Side-chain replacements in a minibinder against type 1 fimbrial protein

The target was the type 1 fimbrial protein of Enterobacterales: MQLNKTLLAAMVSLGMVSAAQASSGKIDFEGEVVDSACSVEAGDLLQSINFGALSQSSLNGGGMSAPEDINIILKNCDTTTLKNATITFGGATGHGDTFGVSGVDNVGVLLQHGGTTIKPGESVDRALIPGDNTLSFQAMAMGDADGTLKPVGTGKFSGTADFKIDYN

The starting design was a 78-residue minibinder: QIYGTFIIDSDNDDFIAALYPRLAERFGERFSFLRRPAAQLSVEELRAALRRLVAEVARDPRLFREFQRVVREVQRAQ

Structure prediction before any mutation:
Amino acid sequence: MQLNKTLLAAMVSLGMVSAAQASSGKIDFEGEVVDSACSVEAGDLLQSINFGALSQSSLNGGGMSAPEDINIILKNCDTTTLKNATITFGGATGHGDTFGVSGVDNVGVLLQHGGTTIKPGESVDRALIPGDNTLSFQAMAMGDADGTLKPVGTGKFSGTADFKIDYN
Amino acid sequence: QIYGTFIIDSDNDDFIAALYPRLAERFGERFSFLRRPAAQLSVEELRAALRRLVAEVARDPRLFREFQRVVREVQRAQ
């Protein structure tokens, strides 16, 4: 009895056609093809460092906050031609080796990679491996240690540390 | 080459909220996702719009410098 199987096949075919038409939507395609060893997701190109509430007494005299971890993932690296990434940091100069902030006196942000301080304008190098390469940084709010007459102010502070990634 | 930024904020909302209107003023004619008034956006939506903006300008040194200039102006006004 072929009628029942033929009817079921027709119903499935009609259902699949109707579902495809009903499911059709608009897909936006955006992108740029570049000559780059790795890709970086948009979420890693702007990251927020939030130190929360910090006490003056914890920062005064050169004290530091707990570290905040920051990662940039260099994804799907192809190391056939370009084998190294150089990350160059820029920003306002704070006290000592820190990045400068606005809104609170005598506090800056210390940026580190592998325990080594990165000053504004400095670079770090990474030898790349094929696949994903994670660049790990730590940031600490840090009071000015220069003399007992420079207490950390109170209030909210803000600033930036900008970066540029080059492959070579 | 590609550019990005770490936004330093002692309060998660204030600096991002101050940045969006000024960046929307500078870049809103170029990027339609910046044309919504800040009052209609949650903090997470503001952050997402700024993240998308950085991604759009990340490979253009002139546009990234304009982004930096606006951010510095907002920072100095804080």
């Amino acid at each position: 009895m072929q009628l029942n199987k033929t009817l079921l096949a027709a119903m499935v075919s009609l259902g699949m056609v109707s579902a495809a038409q009903a499911s059709s939507g608009k897909i936006d395609f955006e992108g740029e093809v570049v000559d780059s060893a790795c890709s970086v997701e948009a979420g890693d190109l702007l990251q927020s460092i939030n130190f929360g509430a910090l006490s003056q007494s914890s920062l005064n005299g050169g004290g530091m906050s707990a570290p905040e971890d920051i990662n940039i993932i260099l994804k799907n690296c192809d190391t056939t031609t370009l084998k190294n990434a150089t990350i160059t940091f820029g920003g306002a100069t704070g006290h000592g080796d820190t990045f400068g902030v606005s809104g609170v006196d005598n506090v800056g942000v210390l940026l580190q990679h592998g325990g080594t301080t990165i000053k504004p304008g400095e670079s770090v190098d990474r030898a790349l491996i094929p696949g994903d390469n994670t660049l790990s940084f730590q940031a600490m709010a840090m009071g000015d240690a220069d003399g007992t007459l420079k207490p950390v102010g109170t209030g909210k502070f803000s600033g930036t540390a900008d970066f540029k990634i080059d492959y070579n | 080459q590609i550019y990005g930024t770490f936004i330093i904020d002692s309060d998660n909302d204030d600096f991002i909220a101050a940045l969006y209107p000024r960046l929307a003023e500078r870049f809103g004619e170029r990027f339609s996702f910046l044309r919504r008034p800040a009052a209609q956006l949650s903090v997470e939506e503001l952050r997402a719009a700024l993240r998308r903006l950085v991604a759009e300008v990340a490979r253009d040194p002139r546009l990234f410098r304009e982004f930096q200039r606006v951010v510095r102006e907002v920072q100095r006004a804080q």

All structures and outcomes came from comparing computed predictions, and none was measured.

The first round combined E56N, Q68R and V71Y in the binder's helices. E56 had no steady target contact, Q68 hydrogen-bonded to target D162, and V71 grazed target T160. Against the starting design, these replacements were predicted to leave a far poorer binder. N56 bonded to target E30, R68 formed a salt bridge with D162 and Y71 rested on T160, while binder T5 lost its hold on D162. These contacts did not readily explain so large a decline.

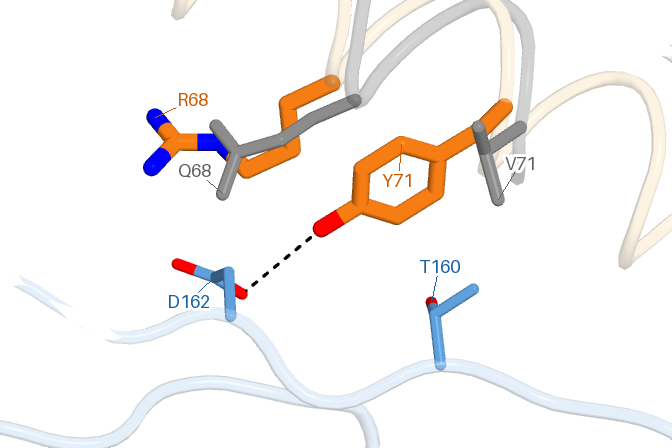
Q68R and V71Y beside target T160 and D162, with old side chains gray, new ones orange and target residues blue. Throughout, dashed lines are the polar contacts of just the one model drawn; the discussion ignores those that don't recur across predictions.

The second round tried S10H, D11R and F64L. S10 hydrogen-bonded to the backbone of target F157, D11 formed a salt bridge with target K156, and F64 lay against target D162. Predicted affinity was greatly reduced. The binder could not be placed reliably, although repulsion between R11 and K156 may have contributed.

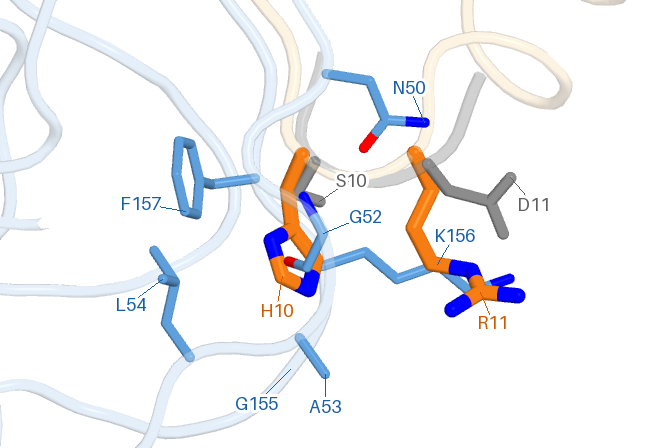
S10H and D11R with target N50, K156 and F157.

Q68R, R72Q and Q75R followed, all in the binder's third helix. Q68 and R72 engaged target D162, while Q75 touched target S102, S158 and G159. Computed binding was sharply down, and the starting design remained the current lead. No dependable pose emerged to show why.

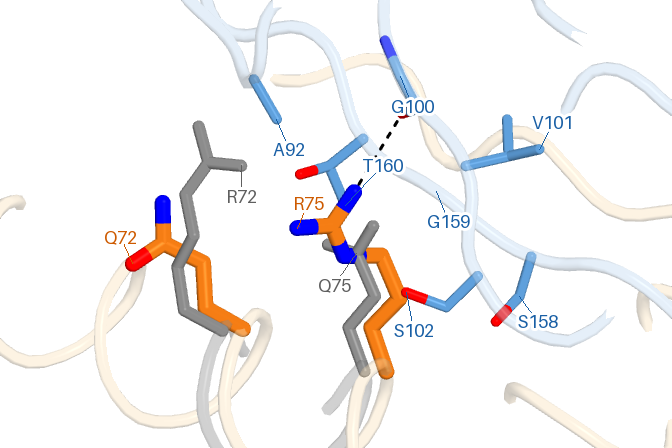
Q75R and R72Q near target S102, S158 and G159.

The fourth round introduced I2V, I8L and S10N. In the binder's strand, I2 contacted target L45 and I165, and I8 contacted target V109, F157, G159 and T160; S10 met F157 from the adjoining loop. The result was predicted to be a better binder and became the current lead. V2 kept its contacts, L8 traded F157 for target I49 and A161, and N10 bonded to the backbones of target G155 and F157. Leucine's shape or asparagine's longer polar reach may have helped, but neither was tested alone.

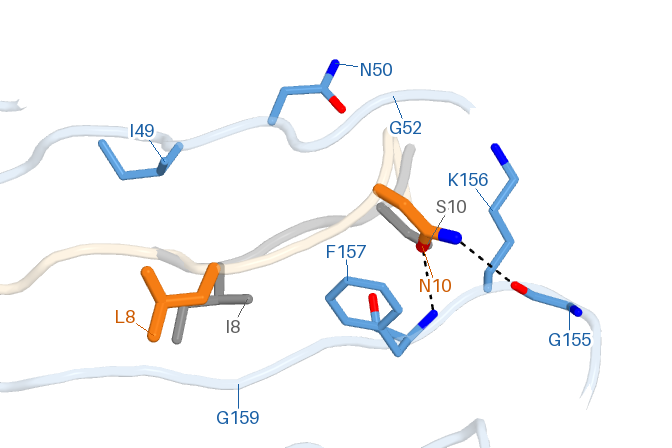
I8L and S10N with target I49, G155 and F157.

The fifth round made Y3E, R72G and R76Y. Y3 lay along target K164, R72 paired with target D162, and R76 brushed target S102. Modelled affinity fell steeply. E3 still met K164 and Y76 made only marginal contact, while G72 gave up the salt bridge. That loss, together with glycine's tendency to destabilize helices, was a plausible cause.

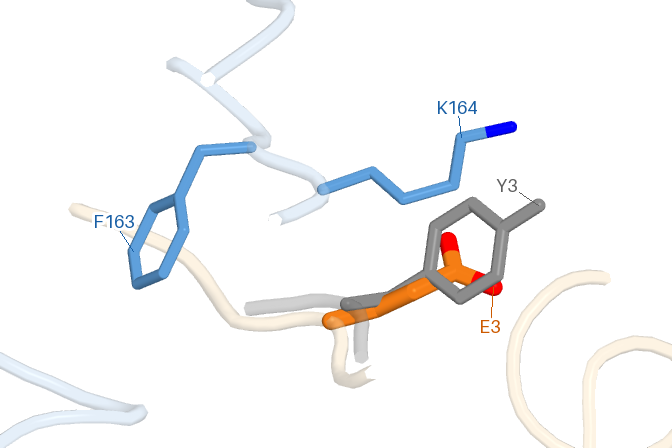
Y3E beside target F163 and K164.

Next came I7V, F15P and F64E. I7 touched target L46 and paired with the backbone of target Q47 and I49; F15, in the first helix, met target S158; and F64 met target D162. The prediction put binding far down. The complex was too uncertain to inspect, but proline could have disrupted the helix, and glutamate could have repelled D162.

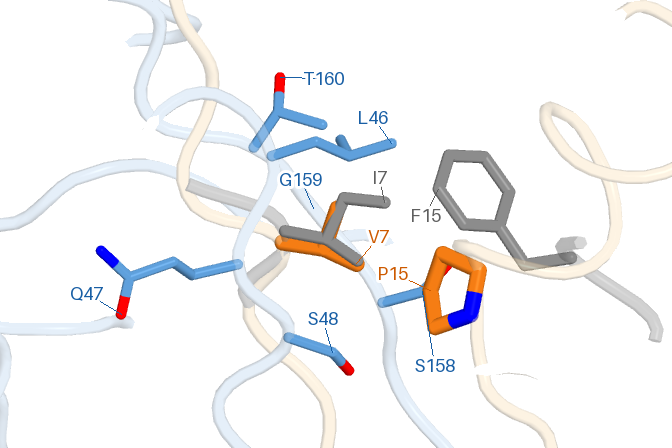
I7V and F15P with target L46, Q47 and S158.

The seventh round altered the third helix through F64M, R72I and R76S. F64 and R72 both contacted target D162, and R76 skimmed target S102. Against the current lead, this was predicted to give a much poorer binder. None of the new residues held a steady contact, and binder Q68 lost its hydrogen bond to D162, suggesting that the helix had loosened from the target.

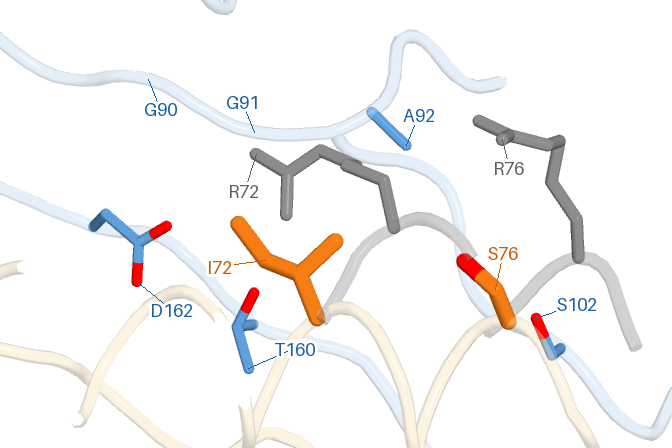
R72I and R76S near target S102 and D162.

The eighth round tested I7V, D9G and F15H. I7 rested on target L46, D9 paired with the backbone of target I49 and F51, and both D9 and F15 touched target S158. Expected affinity was reduced. Backbone pairing survived and H15 retained S158, but V7 exchanged L46 for target S48 and G9 lost S158. A less well packed, more flexible strand may have been responsible.

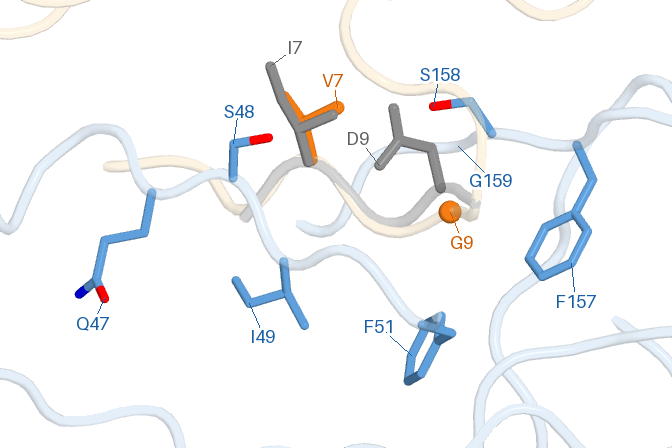
I7V and D9G with target S48, I49, F51 and S158.

The ninth round comprised Y3R, T5A and F64W. Y3 met target K164, T5 touched target L46 and T160 and hydrogen-bonded to target D162, and F64 also met D162. Binding was computed to be far down. R3 stayed on K164, but A5 lost L46, T160 and the side-chain hydrogen bond, and W64 scarcely reached D162. Alanine was perhaps too small for its site, and tryptophan too bulky.

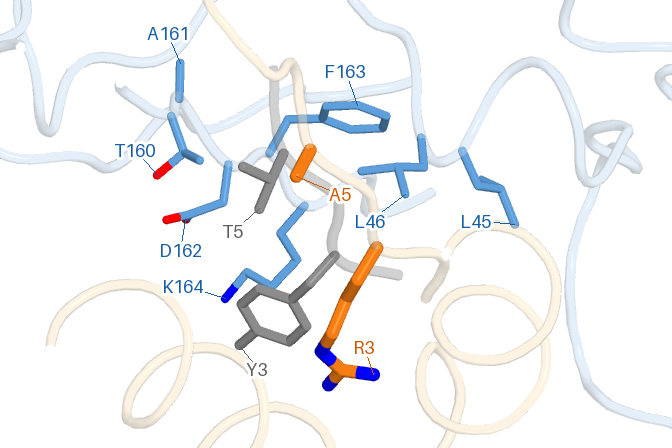
T5A and Y3R with target L46, T160, D162 and K164.

The tenth round brought T5L, F6I and D11G. T5 sat among target L46, T160 and D162; F6 reached target I70, I72, F89, A161 and F163; and D11 made backbone hydrogen bonds with target N50 and K156. The set was predicted to make a better binder and was carried forward. L5 lay against all three of threonine's partners, I6 kept I70 and F163, and G11 kept N50. Binder D14 also gained a salt bridge with K156. Leucine's larger nonpolar surface may have outweighed the lost hydrogen bond, although its share could not be separated.

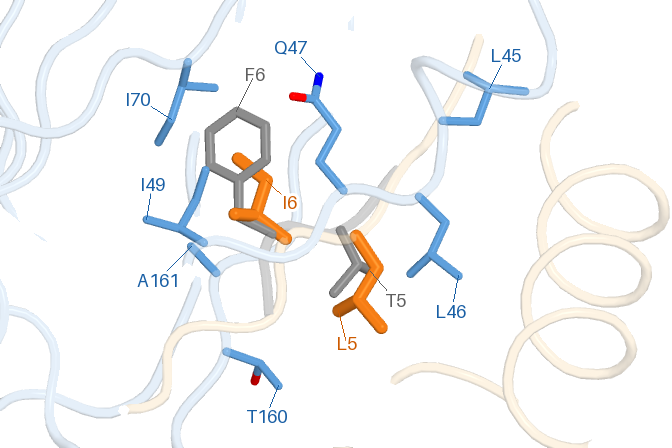
F6I and T5L with target L46, I70 and T160.

The eleventh round applied Q1N, L8M and L50M. Q1 lightly touched target K164, I165 and D166; L8 nestled against target I49, F51, V109, G159 and T160; and L50 met target L46. Predicted affinity was essentially unchanged, so the current lead stood. N1 bonded to D166, whereas M8 exchanged I49 and F51 for target A161 and M50 hardly met L46. Gains and losses may have cancelled.

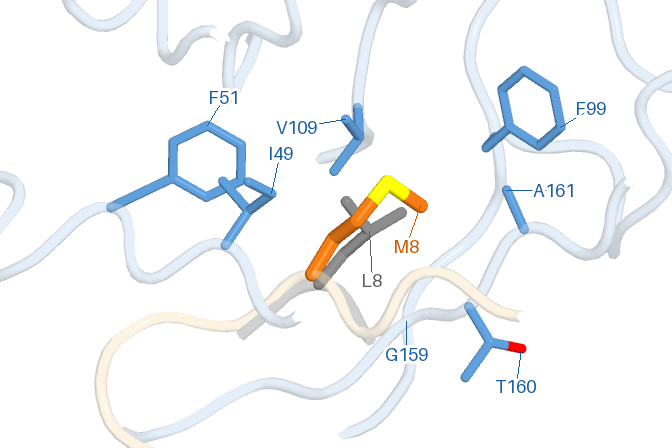
L8M among target I49, F51, V109 and A161.

Y3F, F15Y and R47Q made up the twelfth round. Y3 contacted target K164, F15 contacted target S158 and T160, and R47, in the second helix, hydrogen-bonded to target S48. Modelled binding was down. Both aromatic residues kept their partners, while Q47 lost the hydrogen bond, but the contacts alone did not establish a cause.

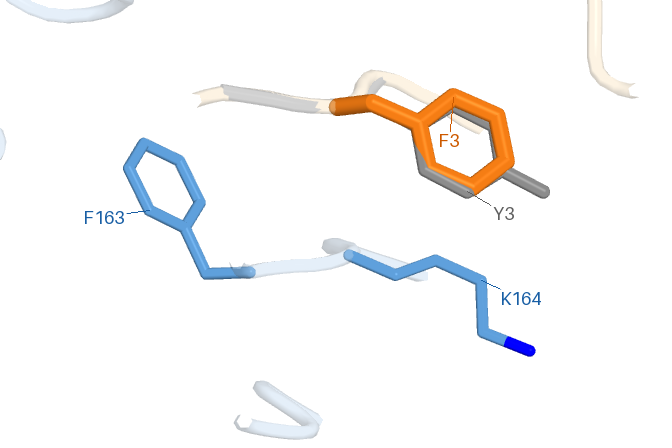
Y3F beside target F163 and K164.

The thirteenth round joined Q1S, R47L and Q68R. Q1 only grazed target K164 to D166, while R47 and Q68 hydrogen-bonded to target S48 and D162, respectively. This was predicted to leave a better binder, which became the current lead. S1 rested on K164 and bonded to D166, L47 relinquished S48, and R68 joined binder R72 in bridging to D162. Charge pairing plausibly helped, yet Q68R had also appeared in two much poorer designs and could not be credited alone.

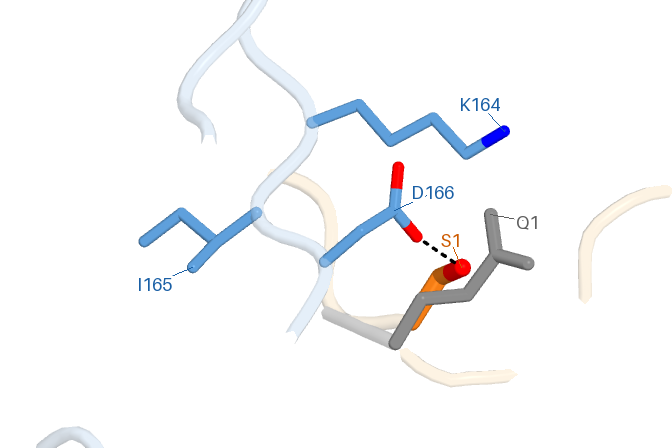
Q1S with target K164, I165 and D166.

The fourteenth round tried S1D, Y3E and F15S. S1 bonded to target D166, Y3 lay on target K164, and F15 covered target S158 and T160. Computed affinity was severely reduced. No trustworthy arrangement was obtained, so repulsion between D1 and D166 and the loss of two aromatic rings remained conjectures.

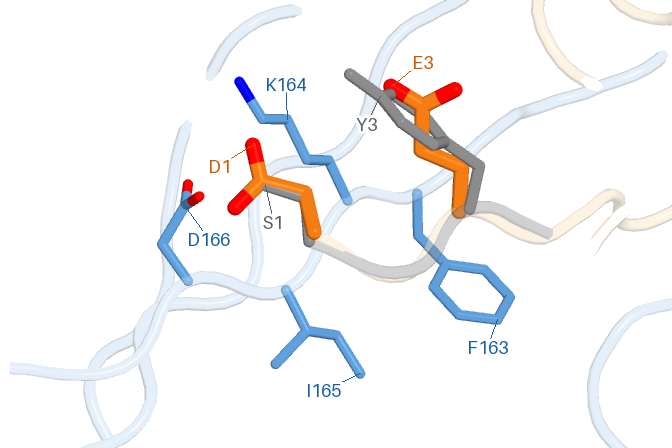
S1D and Y3E near target K164 and D166.

The fifteenth round introduced Y3R, L5M and D9T. Y3 met target K164, L5 touched target L46, T160 and D162, and D9 paired with target I49 and F51. Predicted binding was about flat, and the current lead was retained. R3 formed a salt bridge with target E32 but sat near the like-charged K164, possibly offsetting the gain. M5 lost D162, and T9 added target S158.

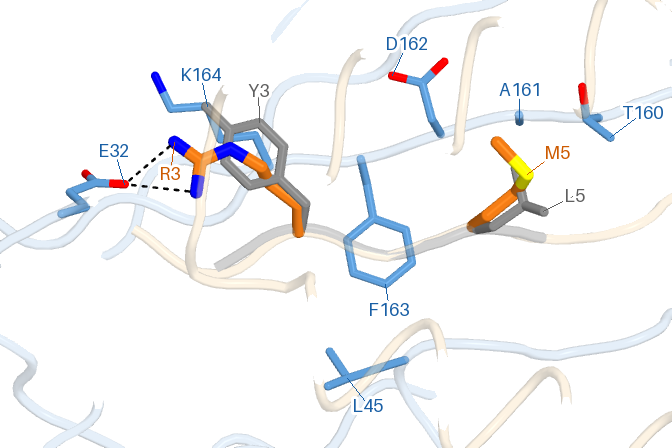
L5M and Y3R with target E32, T160, D162 and K164.

The best design overall came from the thirteenth round and was predicted to bind far better than the start. It carried Q1S, I2V, T5L, F6I, I8L, S10N, D11G, R47L and Q68R: SVYGLIILDNGNDDFIAALYPRLAERFGERFSFLRRPAAQLSVEELLAALRRLVAEVARDPRLFREFRRVVREVQRAQ

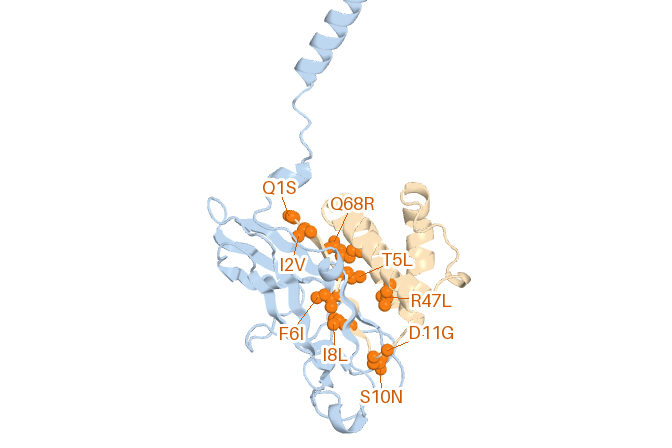
The whole final complex, with the target pale blue, the binder pale orange and side chains differing from the start as orange spheres.

The predictions favored a binder whose residues 2 to 9 formed a strand, hydrogen-bonded between target segments L45 to F51 and G159 to I165. Aliphatic side chains suited this strand: V2 against target L45 and I165, L5 and I7 against target L46, I6 against target I70 and F163, and L8 against target I49, F51 and V109. Neutral polar residues suited its ends, with S1 bonding to target D166 and N10 to the target backbone at G155 and F157. In the helices, the favored arrangement placed F15 over target S158 and T160, Q75 near target S102, and F64, R68 and R72 around the acidic target D162.

Every design that replaced binder I7, F15, F64 or R72 was predicted to be poorer, as were those with glutamate at position 3, alanine at 5 or glycine at 9. Because replacements always came in groups, none of these was a proven individual effect. Taken together, the predictions favored conserving the strand's packing, the two helical phenylalanines and the positive charge beside target D162, and avoiding like charges next to target K156, D162 and D166.